Editing a nanobody against the SCS2 MSP domain

The target is the MSP domain of vesicle-associated membrane protein-associated protein SCS2 from Saccharomyces cerevisiae.

Target sequence: AVEISPDVLVYKSPLTEQSTEYASISNNSDQTIAFKVKTTAPKFYCVRPNAAVVAPGETIQVQVIFLGLTEEPAADFKCRDKFLVITLPSPYDLNGKAVADVWSDLEAEFKQQAISKKIKVKYL

Starting nanobody, numbered sequentially along its chain: QLQLVESGGGLVQAGGSMRLSCAASGSISGYVMGWHRQAPGKQRELVAAIYDGRTRYDDSVKGRFTISRDNTKNTVYLQMNSLKVEDTAVYYCARDQDDLSDNEYWGQGTQVTVSS

Predicted starting complex, target first:
């Protein structure tokens, strides 16, 4: 099975500074998968890699870099940012192409086998 | 389908101020809105973004530029103060993608020219 963690990314003060948290994608299946990371808050995060393949038995770490705000939010601000990690079977050699270039084709063929997970964000 | 139309650009002397507007044909509430710029011979770069009460600025404009929005008018603003010749560029308004869509919308751009 494909496992995606954590459920929640936590970024600590000061929120005006850049900081990095990590998500993990483990491919415990016998088939190569591709993943793509989407967010409700583009331009406030940098995700590296935001798409890649994961071989059977492999785990990949995804850097989720919070880029920092202009000023600290109010103490009672409730962050509603989300990330969506979507995986699809990727049974074909990409022939040097990036996952982003083939994603539409994979989606069209394999969307019934997609696995996705929403990851919440919390400020501390 | 969503259309973004920038206005307010023009010629200004260094040290001056200018306010750009971006009128959207649909809702901007709940989306990341941003201003980008492209100087001659350079790549388009993010200048400012606004989302859910939060802002982020490129270091080169921090303290001089202010992004704001009026959701009831579906309009985003960029107030530019203490303008420098280096701020000369075509300025573009954008609405970024959300977690259910890869759509990103851009305006046609408005020229800002800062003379010394």
């Amino acid at each position: 099975a494909v496992e995606i963690s954590p459920d929640v990314l936590v970024y600590k003060s000061p929120l005006t500074e850049q900081s990095t948290e990590y998500a993990s994608i483990s491919n415990n299946s016998d088939q190569t998968i591709a993943f793509k990371v989407k967010t409700t808050a583009p331009k406030f995060y940098c995700v590296r890699p935001n798409a890649a393949v994961v071989a059977p038995g492999e785990t990949i770490q995804v850097q989720v870099i919070f880029l920092g705000l202009t000023e600290e939010p109010a103490a009672d601000f409730k962050c509603r940012d989300k990330f969506l990690v979507i995986t699809l079977p990727s049974p074909y050699d990409l022939n040097g192409k990036a996952v982003a270039d083939v994603w539409s084709d994979l989606e069209a063929e394999f969307k019934q086998q997609a696995i996705s997970k929403k990851i919440k964000v919390k400020y501390l | 389908q969503l259309q973004l139309v920038e206005s307010g650009g023009g010629l200004v002397q260094a040290g001056g101020s200018m306010r750009l507007s971006c009128a959207a044909s649909g809702s901007i509430s709940g989306y990341v809105m941003g201003w980008h710029r492209q100087a001659p011979g350079k790549q388009r770069e993010l200048v400012a973004a606004i989302y859910d009460g939060r802002t982020r600025y490129d270091d080169s404009v921090k303290g001089r530029f202010t992004i704001s929005r009026d959701n009831t008018k579906n309009t985003v603003y960029l107030q530019m103060n203490s303008l420098k010749v280096e701020d000369t560029a075509v300025y573009y308004c954008a609405r970024d993608q959300d977690d259910l869509s890869d759509n990103e919308y851009w305006g046609q751009g408005t020229q800002v020219t800062v003379s010394s």

Every structure and binding outcome here is a computed prediction rather than a measurement.

Round 1. Is A49Q, in the binder's CDR2, an improvement over the starting design for binding the target?

Prediction: No, it is a large step backward. The binder's A49 rests against target F44, and with glutamine there, no reliable bound arrangement emerges. The longer, polar side chain probably does not fit a space that suits a methyl group. The starting design remains the current lead.

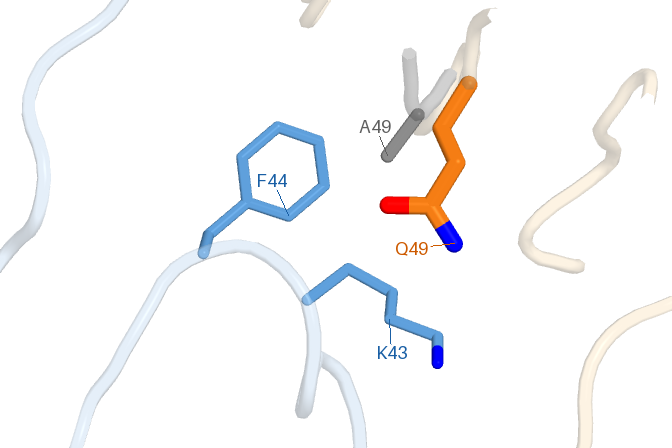
A49Q is shown beside target K43 and F44, with the old side chain gray, the new one orange and the target's residues blue. In every panel, a dashed line is a polar contact in that particular model; some don't hold up in repeat predictions, and the text doesn't count them.

Round 2. Is complex formation favoured or disfavoured by R54L/T55I in CDR2?

Prediction: Strongly disfavoured. Binder R54 lies along target L69, F77 and Y123, forming a salt bridge with D81 and a hydrogen bond to Y123, while binder T55 hydrogen-bonds with target T70. The variant cannot be placed with confidence. Hydrocarbon side chains cannot make polar bonds, a plausible cause, though neither edit is tested alone.

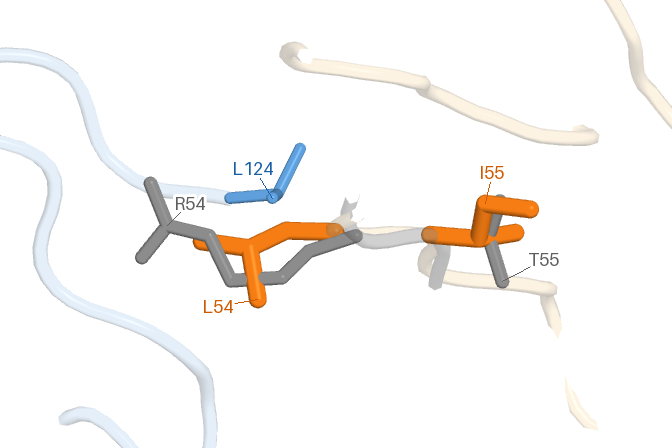
R54L/T55I is shown with target L124, the old binder laid onto the new pose.

Round 3. Does E104F, in CDR3, make this nanobody a weaker binder?

Prediction: Not weaker; much stronger, in fact. Binder E104 only grazes target K43, whereas F104 packs against both P42 and K43. The proline ring and the lysine's hydrocarbon stem apparently suit an aromatic partner. The gain comes even though binder D96 loses those same target residues and binder D102 loses its salt bridge to target K38. E104F is carried forward.

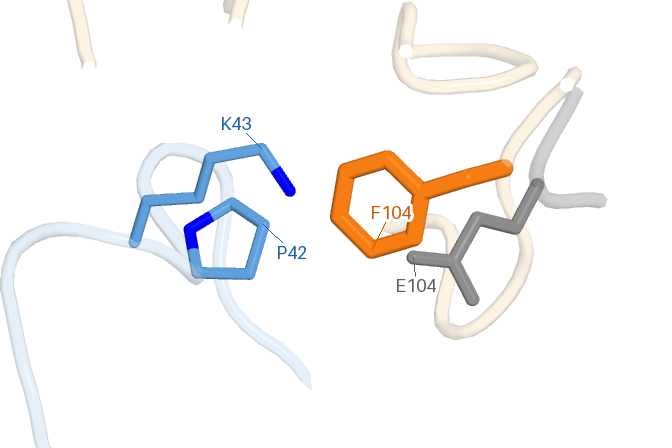
E104F is shown beside target P42 and K43.

Round 4. How does T55Q/D102Y, spanning CDR2 and CDR3, rate as a modification to binding?

Prediction: Very harmful, most likely. Binder Q55 keeps the backbone-to-backbone hydrogen bond with target T70 but loses threonine's other bonds to it. Binder Y102 gives up the salt bridge to target K36 and finds no steady partner, and binder L100 slips off target K38 and T40. The lost polar bonds may explain the drop, but the blame cannot be divided.

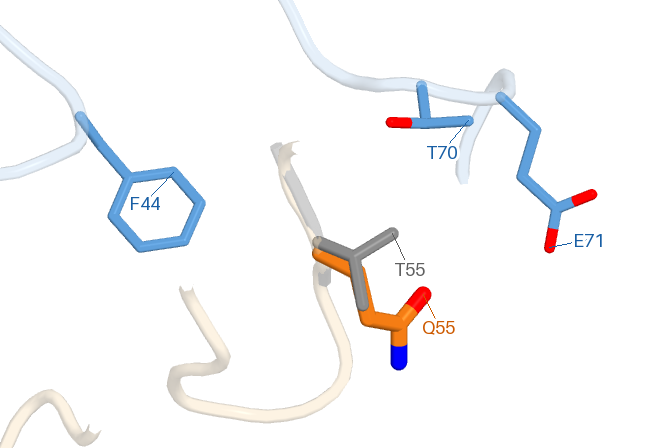
T55Q is shown with target F44, T70 and E71.

Round 5. Is D52L/R56Y/L100E worse at binding than the current lead?

Prediction: Yes, far worse. In CDR2, D52 touches target F77 and pairs with R80, while the binder's R56 bonds to the backbone of target K43 and lies against F44, L67 and G68. In CDR3, L100 covers target K38, T39, T40 and L84. Changing the chemistry at all these sites leaves no dependable pose, and any of the edits could be responsible.

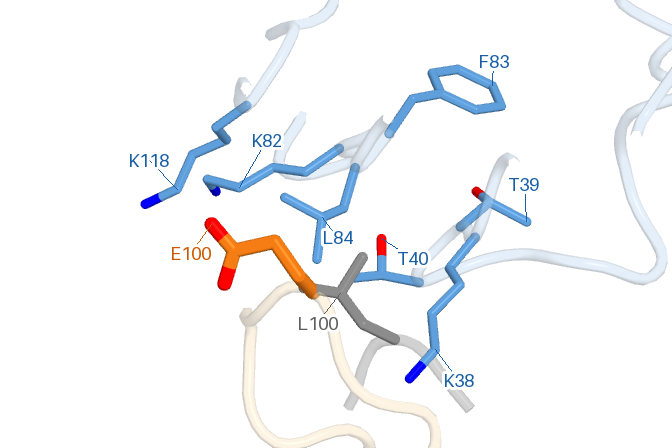
L100E is shown among target K38, T39, T40, K82, F83, L84 and K118.

Round 6. Does G34Y, in CDR1, improve on the current lead's binding?

Prediction: No, it is a major setback. Binder G34 makes only glancing contact with target K43, and the tyrosine variant has no convincing bound position. There is probably too little room for a ring where glycine has no side chain at all.

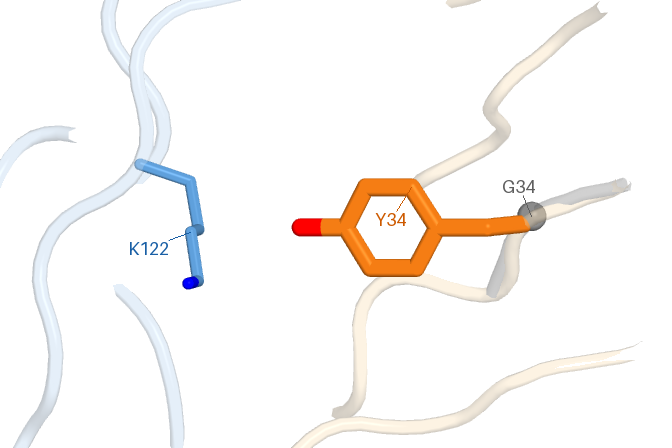
G34Y is shown with target K122, the old binder overlaid on the new pose.

Round 7. Does D52L/D99E, in CDR2 and CDR3, favour or disfavour complex formation?

Prediction: It is heavily disfavoured. Leucine removes the charge that binder D52 offers target R80, while binder D99 scarcely reaches target T40 to begin with. Again the pose is uncertain. D52L is the likelier culprit, since it also appears in round 5 and D99E is conservative, but it is not isolated.

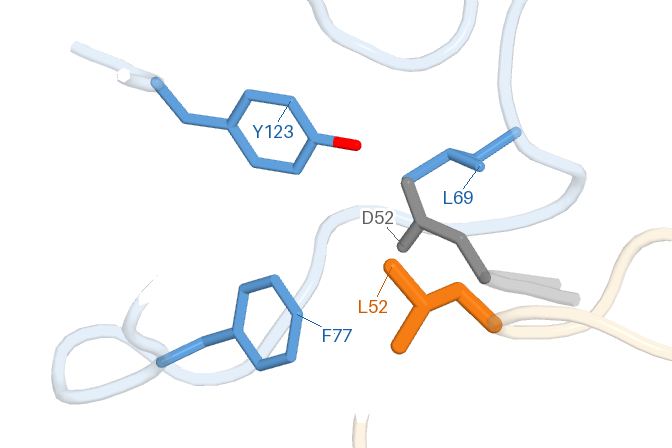
D52L is shown with target L69, F77 and Y123, the old binder overlaid on the new pose.

Round 8. Would you expect D99P/L100F, in CDR3, to weaken binding?

Prediction: Binding is stronger, in fact. Binder P99, like the aspartate before it, only brushes target T40. Binder F100 keeps leucine's contacts with target K38, T39, T40 and L84 and extends to K82, F83 and K118. The ring covers more surface and proline may stiffen the loop, so either could help. Both edits join the current lead.

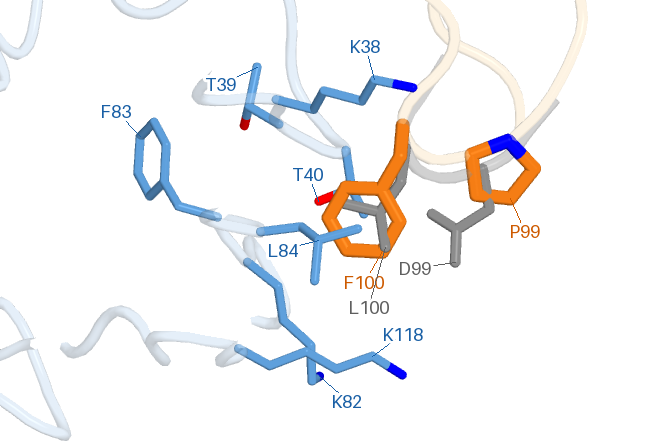
D99P/L100F is shown with target K38, T39, T40, K82, F83, L84 and K118.

Round 9. How would you rate the reversal F100L for binding?

Prediction: Neutral, most likely. Binder L100 lets go of target K82, F83 and K118 while holding the rest of the patch, and binder D102 gains packing against target K36. The ring's extra reach thus seems dispensable, which points to D99P as the likelier source of the previous gain. The current lead keeps F100.

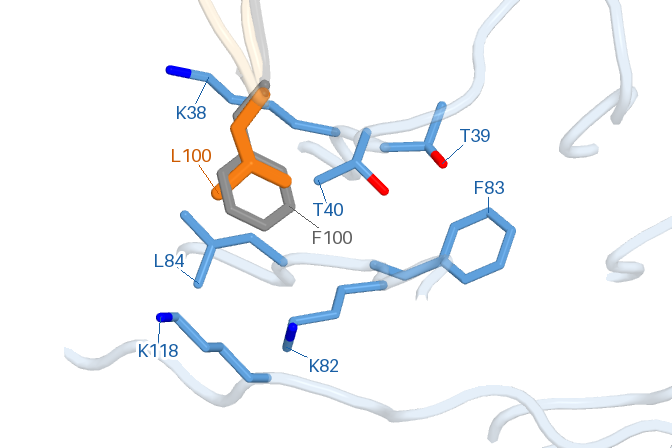
F100L is shown against target K38, T39, T40, K82, F83, L84 and K118.

Round 10. Does D52E/Y57H/D96L bind less well than the current lead?

Prediction: No, it binds better. In CDR3, D96 hardly meets target T40, whereas L96 settles against target P42. In CDR2, H57 keeps tyrosine's packing on target T70 and adds a hydrogen bond. Binder E52 trades contact with target F77 for a place near the like-charged D81, which looks unhelpful. Nonpolar cover for P42 is a plausible benefit, but the edits arrive together, and all are carried forward.

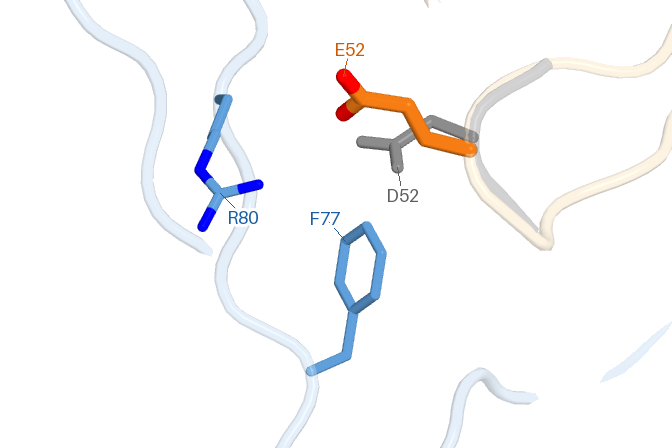
D52E is shown beside target F77 and R80.

Round 11. Is R56N/N103E an improvement in binding over the current lead?

Prediction: No, it is on par. Binder N56 preserves arginine's hydrogen bond to the target's K43 backbone and its contact with F44, but no longer reaches L67 or G68. The preserved contacts may be the ones that matter. CDR3 position 103 has no steady partner either way, and neither edit is kept.

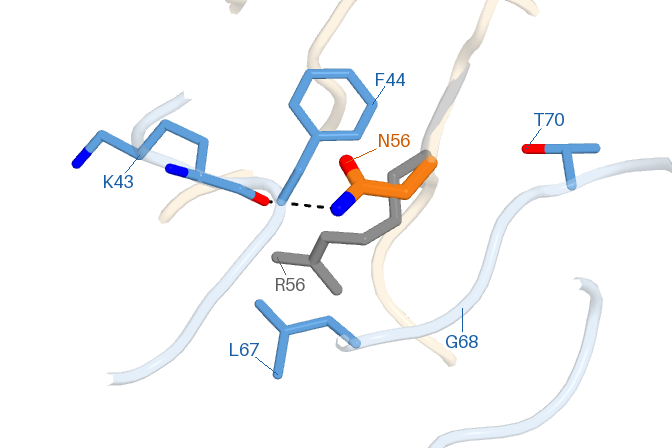
R56N is shown with target K43, F44, L67, G68 and T70.

Round 12. Is complex formation favoured or disfavoured by Y51H in CDR2?

Prediction: Neither; it is essentially unaffected. Binder Y51 leans on target A41 and F44, and the smaller histidine keeps only F44. Binder E52 gains contact with target R80, while binder T55 loses a hydrogen bond to target T70. A smaller ring seems sufficient, though Y51 stays in the current lead.

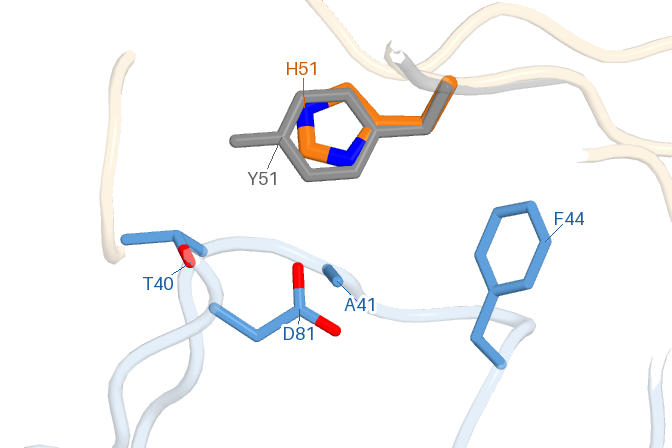
Y51H is shown with target T40, A41, F44 and D81.

Round 13. Does R54F/T55F/F100V make the nanobody a weaker binder?

Prediction: Yes, a far weaker one. No trustworthy pose is found. Phenylalanines in CDR2 cannot reproduce the side-chain bonds to target D81, Y123 and T70, and valine in CDR3 may be too short for the patch around target L84. As in round 2, nonpolar replacements at both 54 and 55 accompany a large loss.

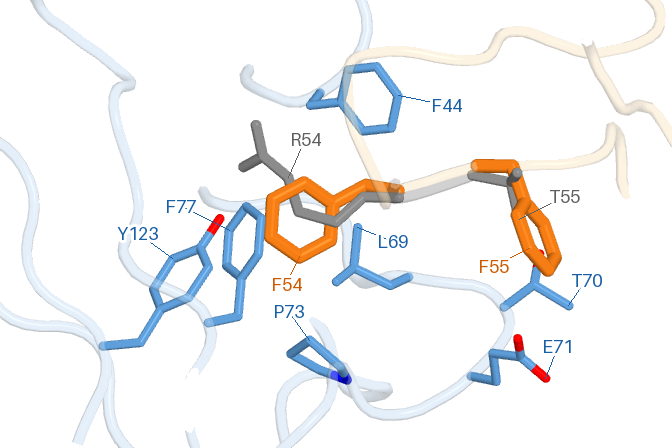
R54F/T55F is shown with target residues including L69, T70, F77 and Y123.

Round 14. How does V32Y/Y51R/D102Y, with an edit in each CDR, rate for binding?

Prediction: Very harmful, most likely. Binder Y32 spreads from valine's contact with target A41 onto P42, K43 and F44. Binder R51 adds a hydrogen bond to the target's T40 backbone and a salt bridge with D81. Binder Y102 lies along target K36, V37 and K38 and bonds to the V37 backbone. These gains do not explain the result. The losses might: the salt bridge from binder 102 to target K36 disappears, as in round 4, and binder F104 leaves target K43.

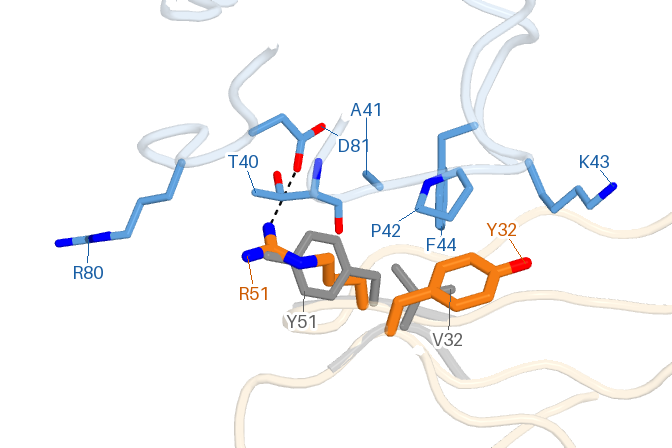
V32Y/Y51R is shown with target T40 through F44, R80 and D81.

Round 15. Is Y51G/L96V/F104W worse at binding than the current lead?

Prediction: Yes, slightly worse. In CDR3, V96 still meets target P42, and W104 still covers P42 and K43. Binder G51 loses target A41 and only skims F44, which binder V32 and R54 now touch, perhaps compensating for the missing ring. R54 also stops packing on target Y123, and binder T55 loses a bond to target T70. The small cost cannot be assigned to one edit.

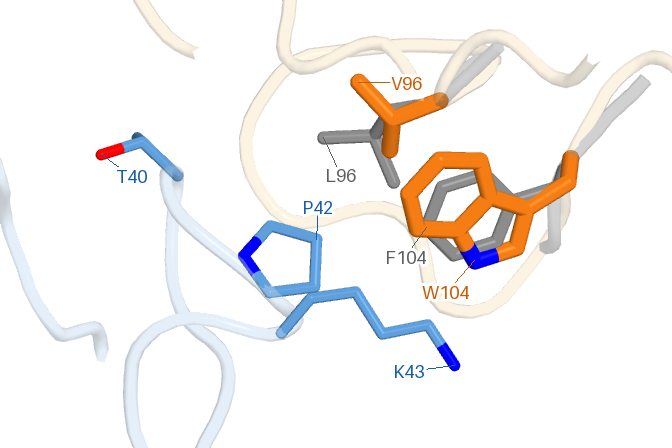
L96V/F104W is shown beside target T40, P42 and K43.

Round 16. Does Q97K/D98E/N103D, all in CDR3, improve binding over the current lead?

Prediction: No, the two are about level. None of these positions holds a steady target contact before or after, which probably explains their tolerance of altered charge. Binder F100 gains a backbone hydrogen bond with target T39 without evident benefit, and the edits are not kept.

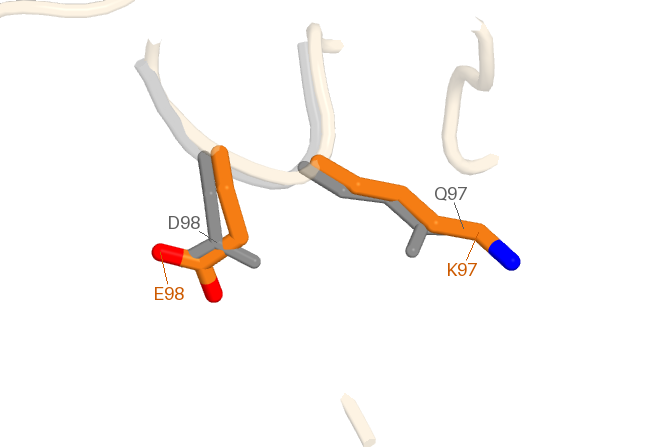
Q97K/D98E is shown, with no target residue close enough to draw.

Round 17. Does L96H/F100L, in CDR3, favour or disfavour complex formation?

Prediction: Neither; formation is much the same. Binder H96 keeps target P42 and adds T40, while binder L100 again withdraws from target K82, F83 and K118. Position 96 apparently need not be strictly hydrocarbon if it can lie against the proline. The current lead is unchanged.

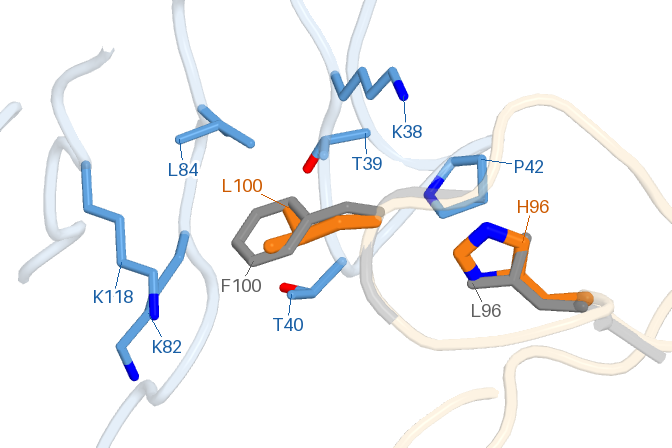
L96H/F100L is shown with target K38, T39, T40, P42, K82, L84 and K118.

Round 18. Does the CDR2 reversal H57Y weaken binding?

Prediction: Not weaker, just equivalent. Binder Y57 rests on target T70 without histidine's hydrogen bond, and binder R56 gains a bond to the target's G68 backbone. This suggests that the gain in round 10 owes more to D96L, D52E or both. H57 stays.

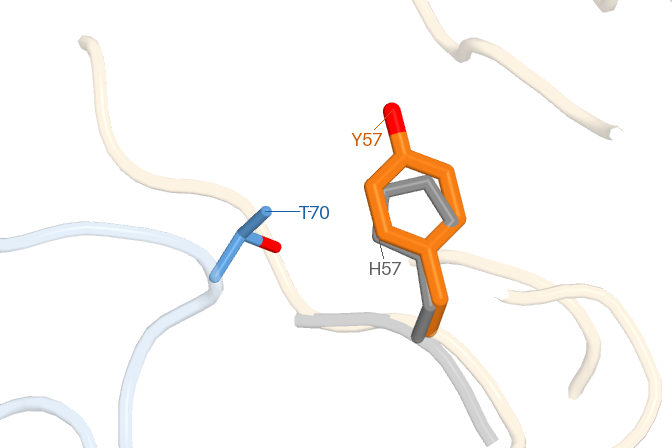
H57Y is shown beside target T70.

Round 19. How would you rate T55V/D102E, in CDR2 and CDR3, for binding?

Prediction: Neutral, most likely. Binder V55 retains only the backbone-to-backbone bond with target T70, which binder K62 now touches. Binder E102 preserves the salt bridge to target K36 and packs against K36 and K38. Round 4 loses the same threonine bonds, so its drop more plausibly reflects the lost charge at 102 or glutamine's shape at 55. Neither edit is kept.

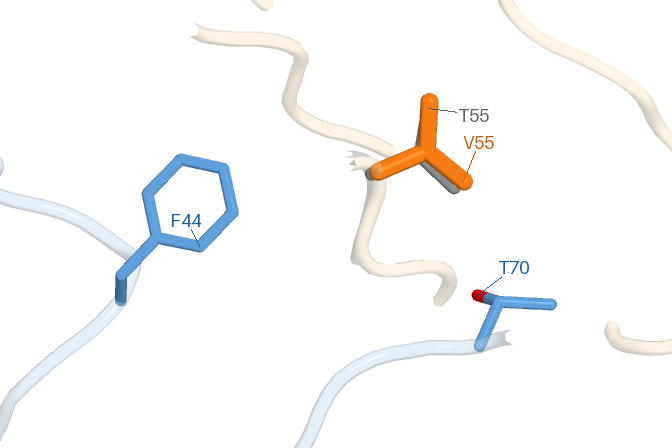
T55V is shown beside target F44 and T70.

The best design overall comes from round 10. It carries D52E/Y57H/D96L/D99P/L100F/E104F, has a confidently modelled interface and is predicted to bind far better than the start.

Final sequence: QLQLVESGGGLVQAGGSMRLSCAASGSISGYVMGWHRQAPGKQRELVAAIYEGRTRHDDSVKGRFTISRDNTKNTVYLQMNSLKVEDTAVYYCARLQDPFSDNFYWGQGTQVTVSS

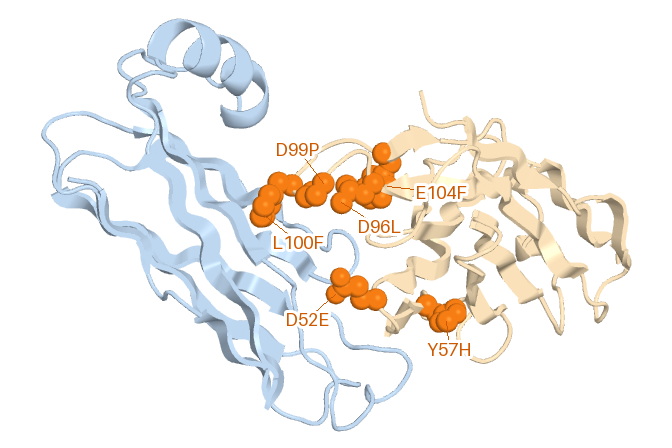
The whole final complex is shown with the target pale blue, the binder pale orange and the side chains that differ from the start as orange spheres.

The predictions favour a binder that closely surrounds the target's loop from T40 to F44. The clearest gain is an aromatic ring at binder 104, against target P42 and K43. An uncharged side chain such as leucine or histidine suits binder 96, and tyrosine or histidine suits binder 51. The binder's V32 touches this loop too, and its framework residues H36 and L46 meet target K43.

On one side of that loop, the predictions favour keeping binder R54 against target D81 and Y123, a compact branched residue at binder 55 whose backbone pairs with target T70, and a hydrogen-bond donor at binder 56 for the target's K43 backbone. An acidic residue appears the safer choice at binder 52. On the other side, they favour proline at binder 99, leucine or phenylalanine at 100 over the target strands bearing K38 and L84, and aspartate or glutamate at binder 102 facing target K36.

The firmest thing to avoid is bulk at binder G34 or A49. Nonpolar replacements for R54, leucine at 52 and tyrosine at 102 also accompany large predicted losses, though only ever alongside other edits. Binder positions 97, 98 and 103 tolerate the changes tried without benefit, and extra contacts alone are no assurance of better predicted binding.